Client: The target is a PRD domain-containing protein from Listeria.

Target sequence: MSFETDWQMISERSGDAMFFEKVMKKAKTEAEHDGIFLEPAQELGLASHVAAMIRRGREGEMFTIEDKALFDEVSLDSLYLAARICGMVSGIHEDEKYLLSIHFETAKLN

Starting minibinder: MASAIRRLLRFLRRALKGLQDGESLDSVIRQFTEDFEDVLDEIENEELREYLEFLLKIYTALIEEAAERRRRRRRRR

Modelled complex:
């Protein structure tokens, strides 16, 4: 299955394809500015997460984390980058940044 | 518990190193999956476990992609 086919499906699942593309363009640009370059599989994984996050905001589904200590060793730059991207999405809990940050932290291993 | 995410990243790093060292893709994936699932068993929050299962798919795809890149590099010799 091609990257483009997967991307199209993800974009549609977000419930707002134009906004999804805007968020993904920003996420990629901000990550690259910080020296983080996503490989294709990582980009699709981030896209799938962002689409789900946009959907949660639209549907009023709050995702919170009780044990934030699980994320204590995520780099502050990954967390702050994630927070900036989460800040674009209406209707989500600020805890989303912890989950999103894993994608950026993972990409540092490239 | 405080290092759960760090452990998952370490498992990924080890899997990628194993490929570099000549371990088979099947062996590396099996070991990585087993280690990752041990961490999942420690997580009580169901929503977080579901997310980590999604992350396992992403990490597995990343390992497979790395193996393919190594195969392509060998072809260029």
């Amino acid at each position: 299955m091609s990257f483009e086919t997967d991307w199209q499906m993800i974009s549609e699942r977000s419930g707002d394809a134009m906004f999804f593309e805007k968020v993904m363009k920003k996420a990629k640009t901000e990550a690259e500015h910080d020296g983080i370059f996503l490989e294709p599989a990582q980009e699709l994984g981030l896209a799938s997460h962002v689409a789900a996050m946009i959907r949660r905001g639209r549907e009023g589904e709050m995702f919170t984390i009780e044990d934030k200590a699980l994320f204590d060793e995520v780099s502050l730059d990954s967390l702050y980058l994630a927070a900036r991207i989460c800040g674009m999405v209406s209707g989500i809990h600020e805890d989303e940044k912890y989950l999103l940050s894993i994608h950026f932290e993972t990409a540092k291993l490239n | 518990m405080a290092s759960a995410i760090r452990r998952l990243l370490r498992f990924l790093r080890r899997a990628l190193k194993g490929l570099q060292d000549g371990e088979s893709l099947d062996s590396v994936i099996r070991q990585f999956t087993e280690d990752f699932e041990d961490v999942l068993d420690e997580i009580e929050n169901e929503e977080l476990r579901e997310y980590l299962e999604f992350l396992l798919k992403i990490y597995t795809a990343l390992i497979e992609e790395a193996a393919e890149r190594r195969r392509r590099r060998r072809r260029r010799r």

Consultant: Every structure and effect on binding here is a computed prediction, not a measurement.

Client: Binder Arg69 forms a salt bridge with target Glu39. Is p.Arg69Phe deleterious to binding?

Consultant: Yes, it is predicted to be strongly deleterious. The binder has no reliable placement, perhaps because a neutral ring cannot replace the charge pair.

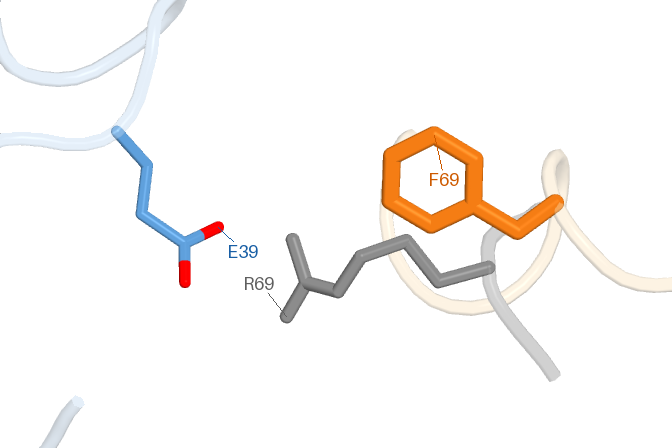
p.Arg69Phe on the earlier pose, with the old side chain gray, the new one orange and target Glu39 blue. Dashes in these pictures mark polar contacts in a single prediction; some don't hold up in repeat predictions, and the text doesn't count them.

Client: Is p.Arg69Ile, at the same salt bridge, an improvement on the running best?

Consultant: No, a large predicted step backward, with uncertain docking. A branched hydrocarbon presumably offers the acid nothing.

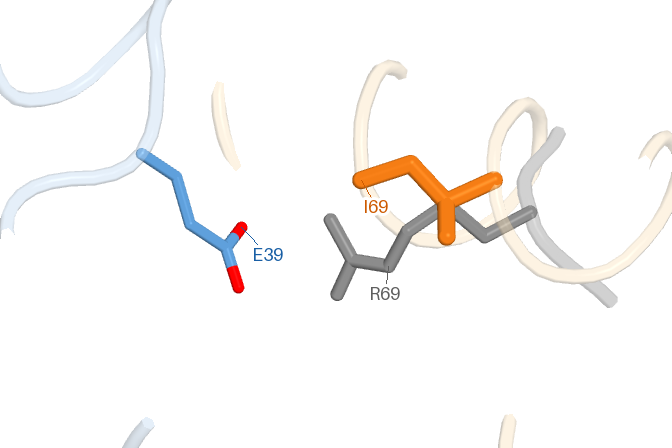
p.Arg69Ile with target Glu39.

Client: Does trimming that arginine with p.Arg69Ala push affinity up or down?

Consultant: Down in the prediction, with no dependable pose. Even a small replacement loses, which points to the missing charge rather than bulk alone.

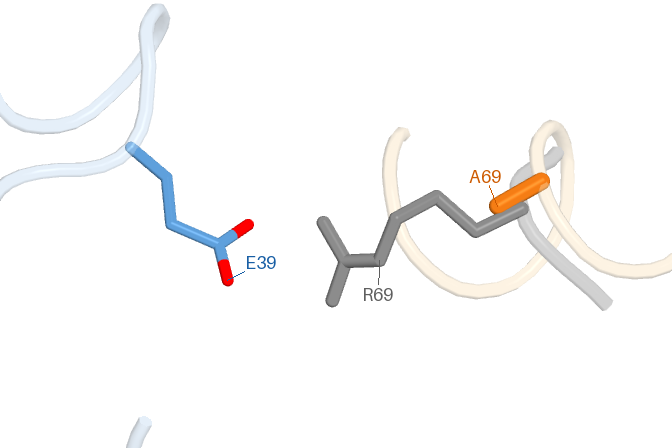
p.Arg69Ala on the earlier pose, with target Glu39.

Client: Binder Leu12, in helix 1, rests against target Leu109. Should I prioritize p.Leu12Phe?

Consultant: No, predicted binding falls. The design's placement is unclear, but a rigid ring may fit poorly where two leucines meet.

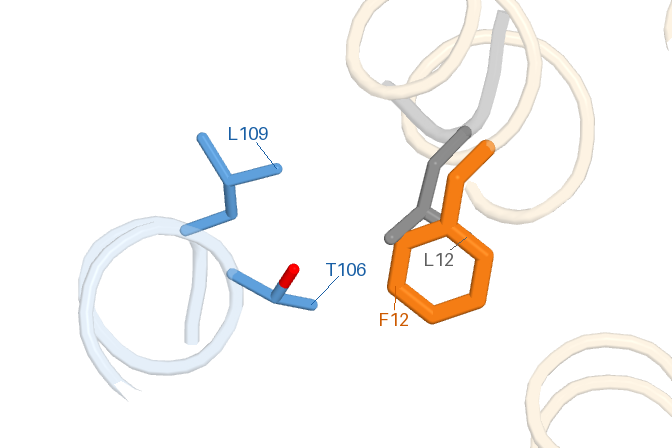
p.Leu12Phe with target Thr106 and Leu109.

Client: Binder Tyr51, in helix 3, hydrogen-bonds to target His49, His103 and the Leu99 backbone, and lies against His49, Leu99 and Ile102. Is p.Tyr51Gln deleterious?

Consultant: Yes, as modelled, and no convincing pose emerges. Glutamine can hydrogen-bond but probably lacks the ring's reach and packing surface.

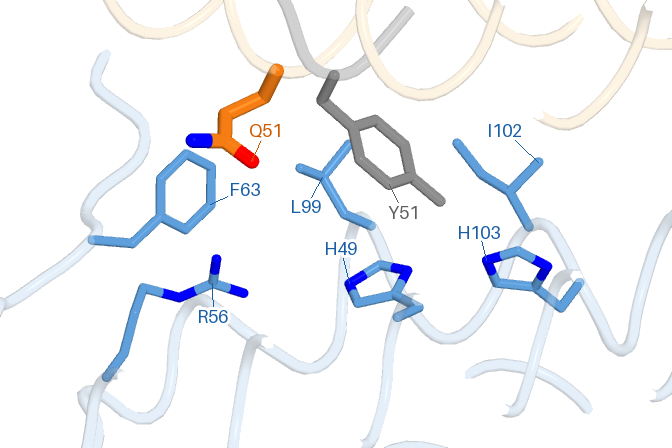
p.Tyr51Gln with target His49, Leu99, Ile102 and His103.

Client: Does p.Arg69Tyr, back at the bridge to target Glu39, improve on the running best?

Consultant: No, it is predicted to be far worse, with docking unresolved. A hydroxyl apparently cannot substitute for the positive charge.

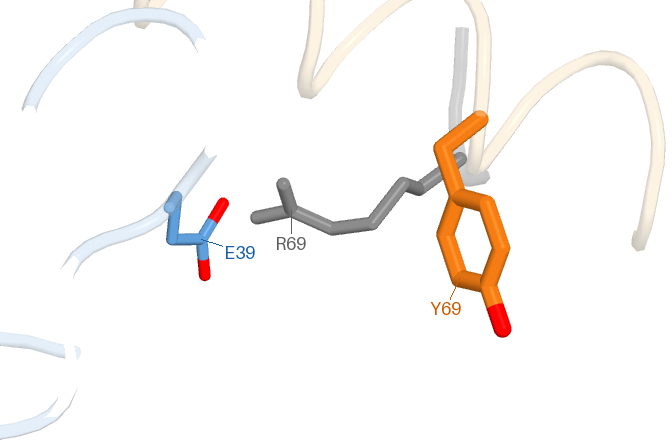
p.Arg69Tyr on the earlier pose, with target Glu39.

Client: Binder Ile58, in helix 3, covers target Gly45. Which way does p.Ile58Arg push affinity?

Consultant: Sharply down, by prediction, without a trustworthy pose. Glycine lets helices approach closely, likely leaving little room for a long, charged side chain.

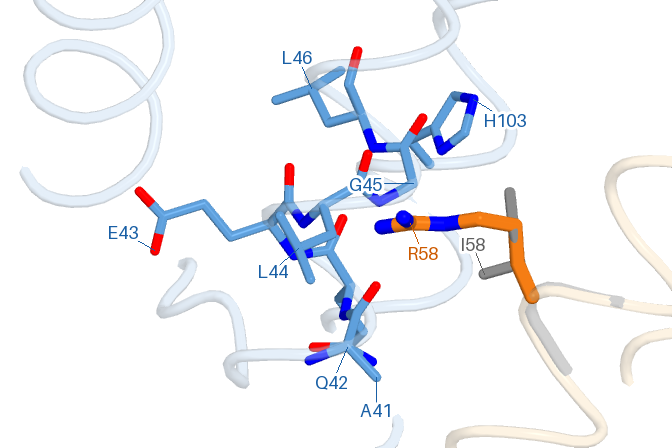
p.Ile58Arg on the earlier pose, with target Gln42, Gly45 and Leu46.

Client: Binder Leu48, in helix 3, grazes target Phe63, Leu70, Phe71 and Leu99. Should I prioritize p.Leu48Gln?

Consultant: No, expected binding falls steeply, and the placement is uncertain. Light as the contact is, these greasy surroundings may not tolerate a polar amide.

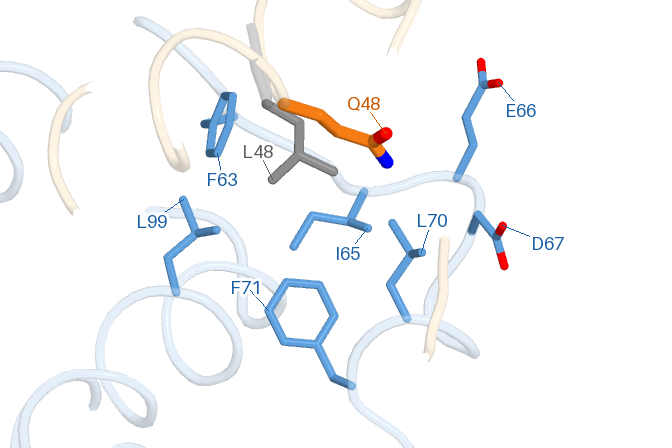
p.Leu48Gln on the earlier pose, with target Phe63, Leu70, Phe71 and Leu99.

Client: Binder Glu65, in helix 3, sits near the like charge of target Glu39 and hydrogen-bonds to the target's Ala41 backbone. Is p.Glu65Ile deleterious?

Consultant: Yes, predicted binding weakens, with no clear pose. Losing the hydrogen bond may outweigh any relief from repulsion.

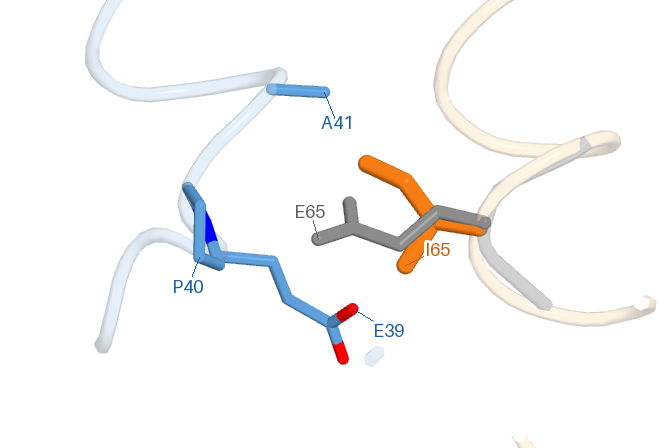
p.Glu65Ile on the earlier pose, with target Glu39, Pro40 and Ala41.

Client: Binder Arg6, in helix 1, leans on target Glu73 and forms a salt bridge with it. Is p.Arg6Met an improvement?

Consultant: Yes, a large predicted improvement, and this design becomes the running best. Met6 touches target Glu73 and Val74. Binder Ser3 now meets target Asp72 and hydrogen-bonds to its backbone, while binder Ile5 gains a backbone-to-backbone hydrogen bond with target Leu70. Nonpolar packing may let this end of the binder settle closer.

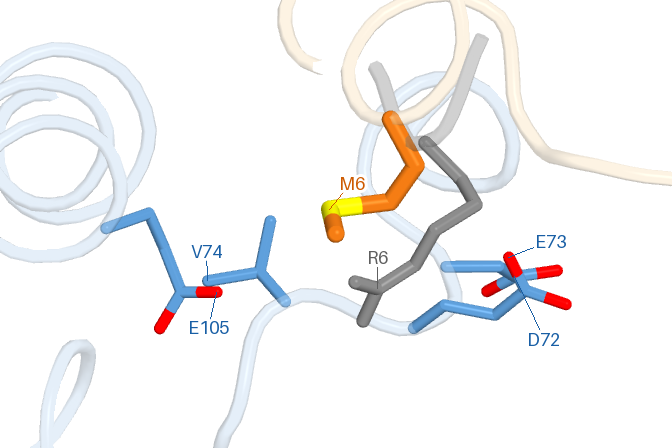
p.Arg6Met with target Asp72, Glu73 and Val74.

Client: With Met6 kept, binder Ile5 has that backbone bond and nestles against target Leu70, Phe71 and Ile102. Does p.Ile5Met move affinity up or down?

Consultant: Far down, as computed. Met5 keeps only target Ile102, and binder Met6, Leu48 and Phe54 lose target Val74, Phe63 and His49, respectively. A compact, branched side chain may be what seats this helix.

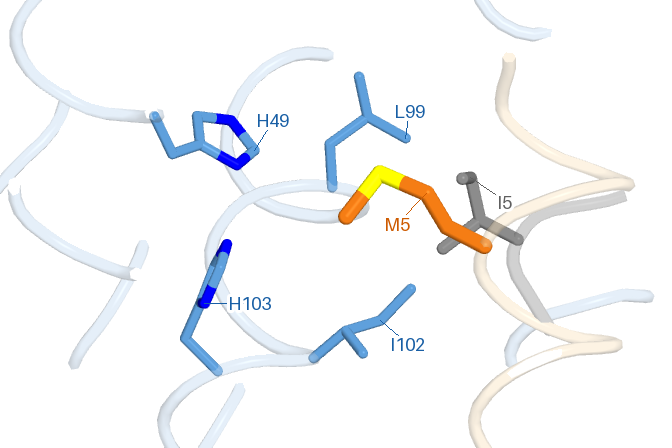
p.Ile5Met with target Leu99 and Ile102, the old binder overlaid on the new pose.

Client: Should I prioritize p.Ile5Val, at those same contacts?

Consultant: No particular reason; predicted binding is about unchanged, so Ile5 stays. Val5 retains the backbone bond and target Phe71 and Ile102, though not the packing against Leu70. Its similar branching probably preserves the fit.

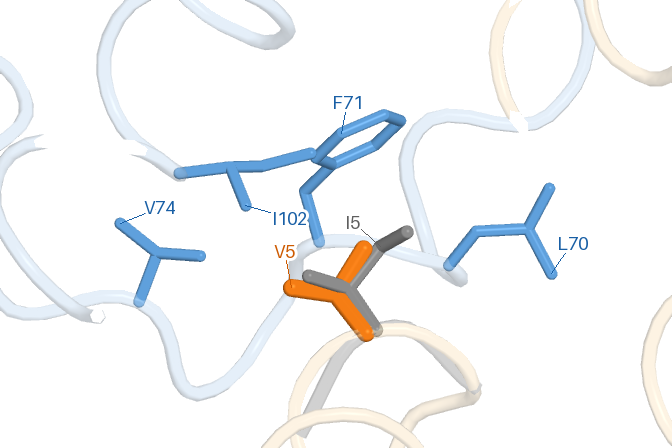
p.Ile5Val with target Leu70, Phe71 and Ile102.

Client: In the running best, binder Leu48 contacts target Phe63. Is p.Leu48Asp deleterious?

Consultant: Yes, severely so in the prediction, with no reliable docking. As with glutamine, burying a polar group among hydrophobic residues is the likely cost.

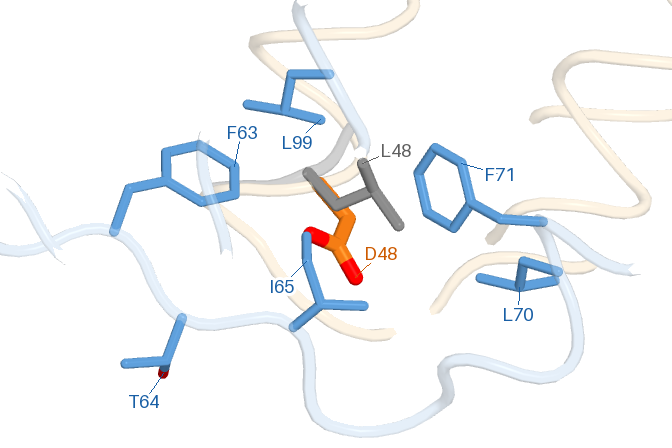
p.Leu48Asp on the earlier pose, with target Phe63, Leu70, Phe71 and Leu99.

Client: Binder Asn45, in a loop, only brushes target Glu66. Does p.Asn45Asp improve on the running best?

Consultant: Yes, a predicted improvement, carried forward alongside Met6. Asp45 lies against target Glu66 and hydrogen-bonds to its backbone, which seems to outweigh their like charges. Binder Leu48 trades target Phe63 for Phe71, and binder Tyr51 loses its bond to the target's Leu99 backbone.

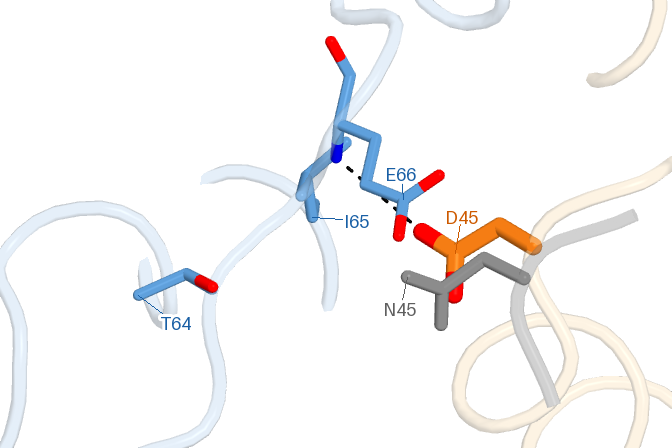
p.Asn45Asp with target Thr64, Ile65 and Glu66.

Client: Binder Leu55, in helix 3, presses against target Ile102. Does p.Leu55Glu raise or lower affinity?

Consultant: It lowers predicted affinity greatly. Glu55 hydrogen-bonds to target His103 instead, probably too little return for losing hydrophobic contact and burying a charge.

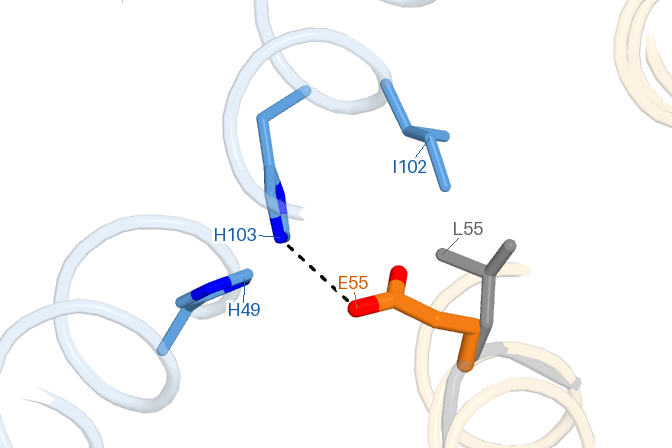
p.Leu55Glu with target His49, Ile102 and His103.

Client: Binder Asp45 holds the backbone of target Glu66, near its negative side chain. Should I prioritize p.Asp45Arg?

Consultant: No, modelled binding drops sharply, and the pose is doubtful. Opposite charges look attractive, but this spot seems to suit a short hydrogen-bond acceptor.

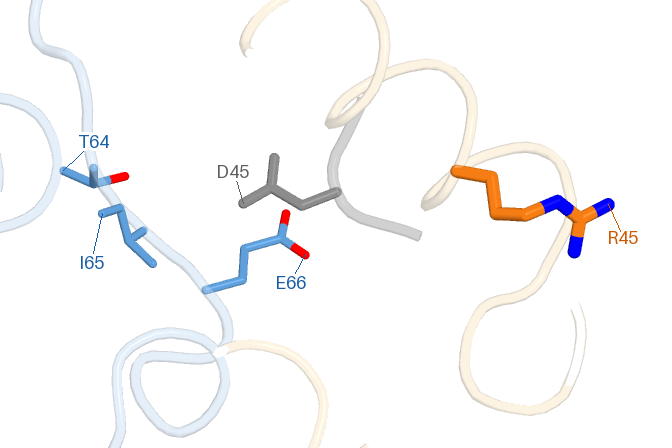
p.Asp45Arg on the earlier pose, with target Thr64, Ile65 and Glu66.

Client: Binder Ile5 still bonds to target Leu70 and touches it, Phe71 and Ile102. With Asp45 present, is p.Ile5Met deleterious?

Consultant: Yes, the predicted loss is again large. The pose shifts, putting Met5 against target Leu99 and Ile102. Binder Met1 gains target Leu99, binder Met6 gains target Phe71, and binder Arg13 forms a salt bridge with target Glu73. However, binder Ala4 and Ile43 lose target Leu70, and binder Leu9 loses target Glu105. The longer side chain apparently pulls helix 1 out of place.

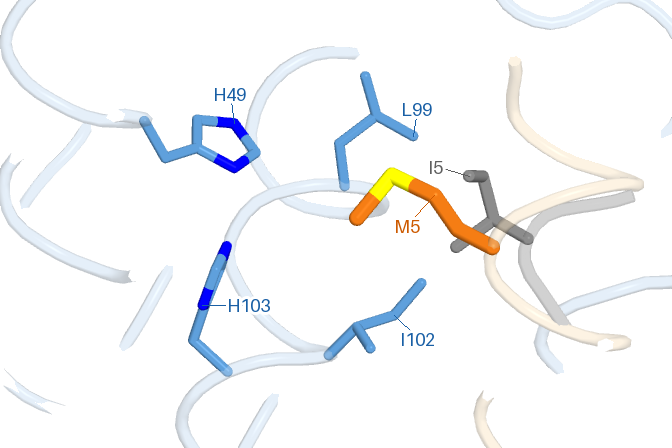
p.Ile5Met with target His49, Leu99, Ile102 and His103, the old binder overlaid on the new pose.

Client: Binder Ser3, in the loop before helix 1, touches target Asp72 and hydrogen-bonds to the target backbone at Leu70 and Asp72. Is p.Ser3Pro an improvement?

Consultant: Yes, it is predicted to be better and becomes the running best. Pro3 gives up those hydrogen bonds and rests against target Asp72 and Glu73. Its ring may add packing surface while stiffening the start of the helix.

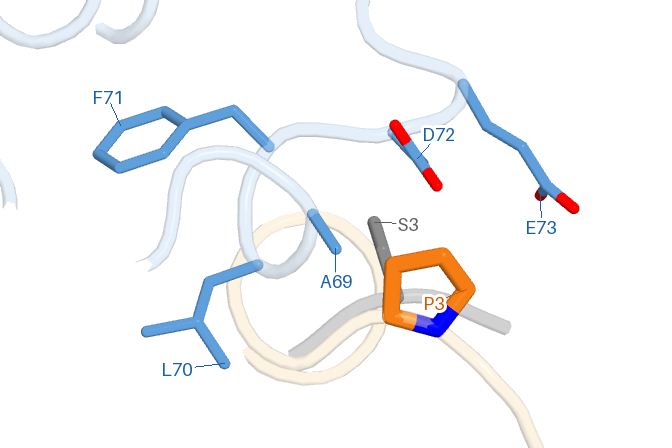
p.Ser3Pro with target Leu70, Asp72 and Glu73.

Client: Which design is best overall?

Consultant: The one combining p.Ser3Pro, p.Arg6Met and p.Asn45Asp. It is predicted to bind far better than the start, with a confidently modelled interface.

Final sequence: MAPAIMRLLRFLRRALKGLQDGESLDSVIRQFTEDFEDVLDEIEDEELREYLEFLLKIYTALIEEAAERRRRRRRRR

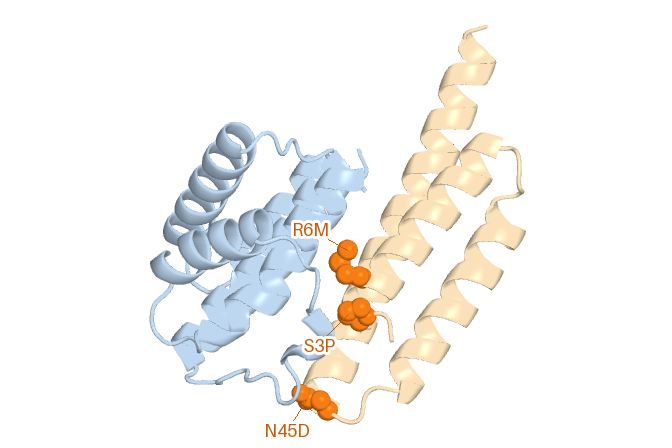
The final complex, with the target pale blue, the binder pale orange and the changed side chains as orange spheres.

Client: What does this target want from a binder?

Consultant: Around helix 1, the predictions favor close nonpolar packing: proline at binder position 3 against target Asp72 and Glu73, isoleucine or valine at 5 against target Phe71 and Ile102, methionine at 6 reaching target Val74, and leucine at 12 beside target Leu109. At loop position 45, they favor aspartate bonded to the target's Glu66 backbone.

Along helix 3, they favor hydrophobic Leu48, Leu55 and Ile58 facing target Phe71, Ile102 and Gly45, respectively. The polar anchors to keep are binder Tyr51 at target His49 and His103, binder Glu65 beside target Ala41, and binder Arg69 paired with target Glu39.

They disfavor polar or charged replacements at binder positions 48, 55 and 58, and uncharged ones at 69. Methionine at 5, phenylalanine at 12, arginine at 45, glutamine at 51 and isoleucine at 65 are also expected to weaken binding.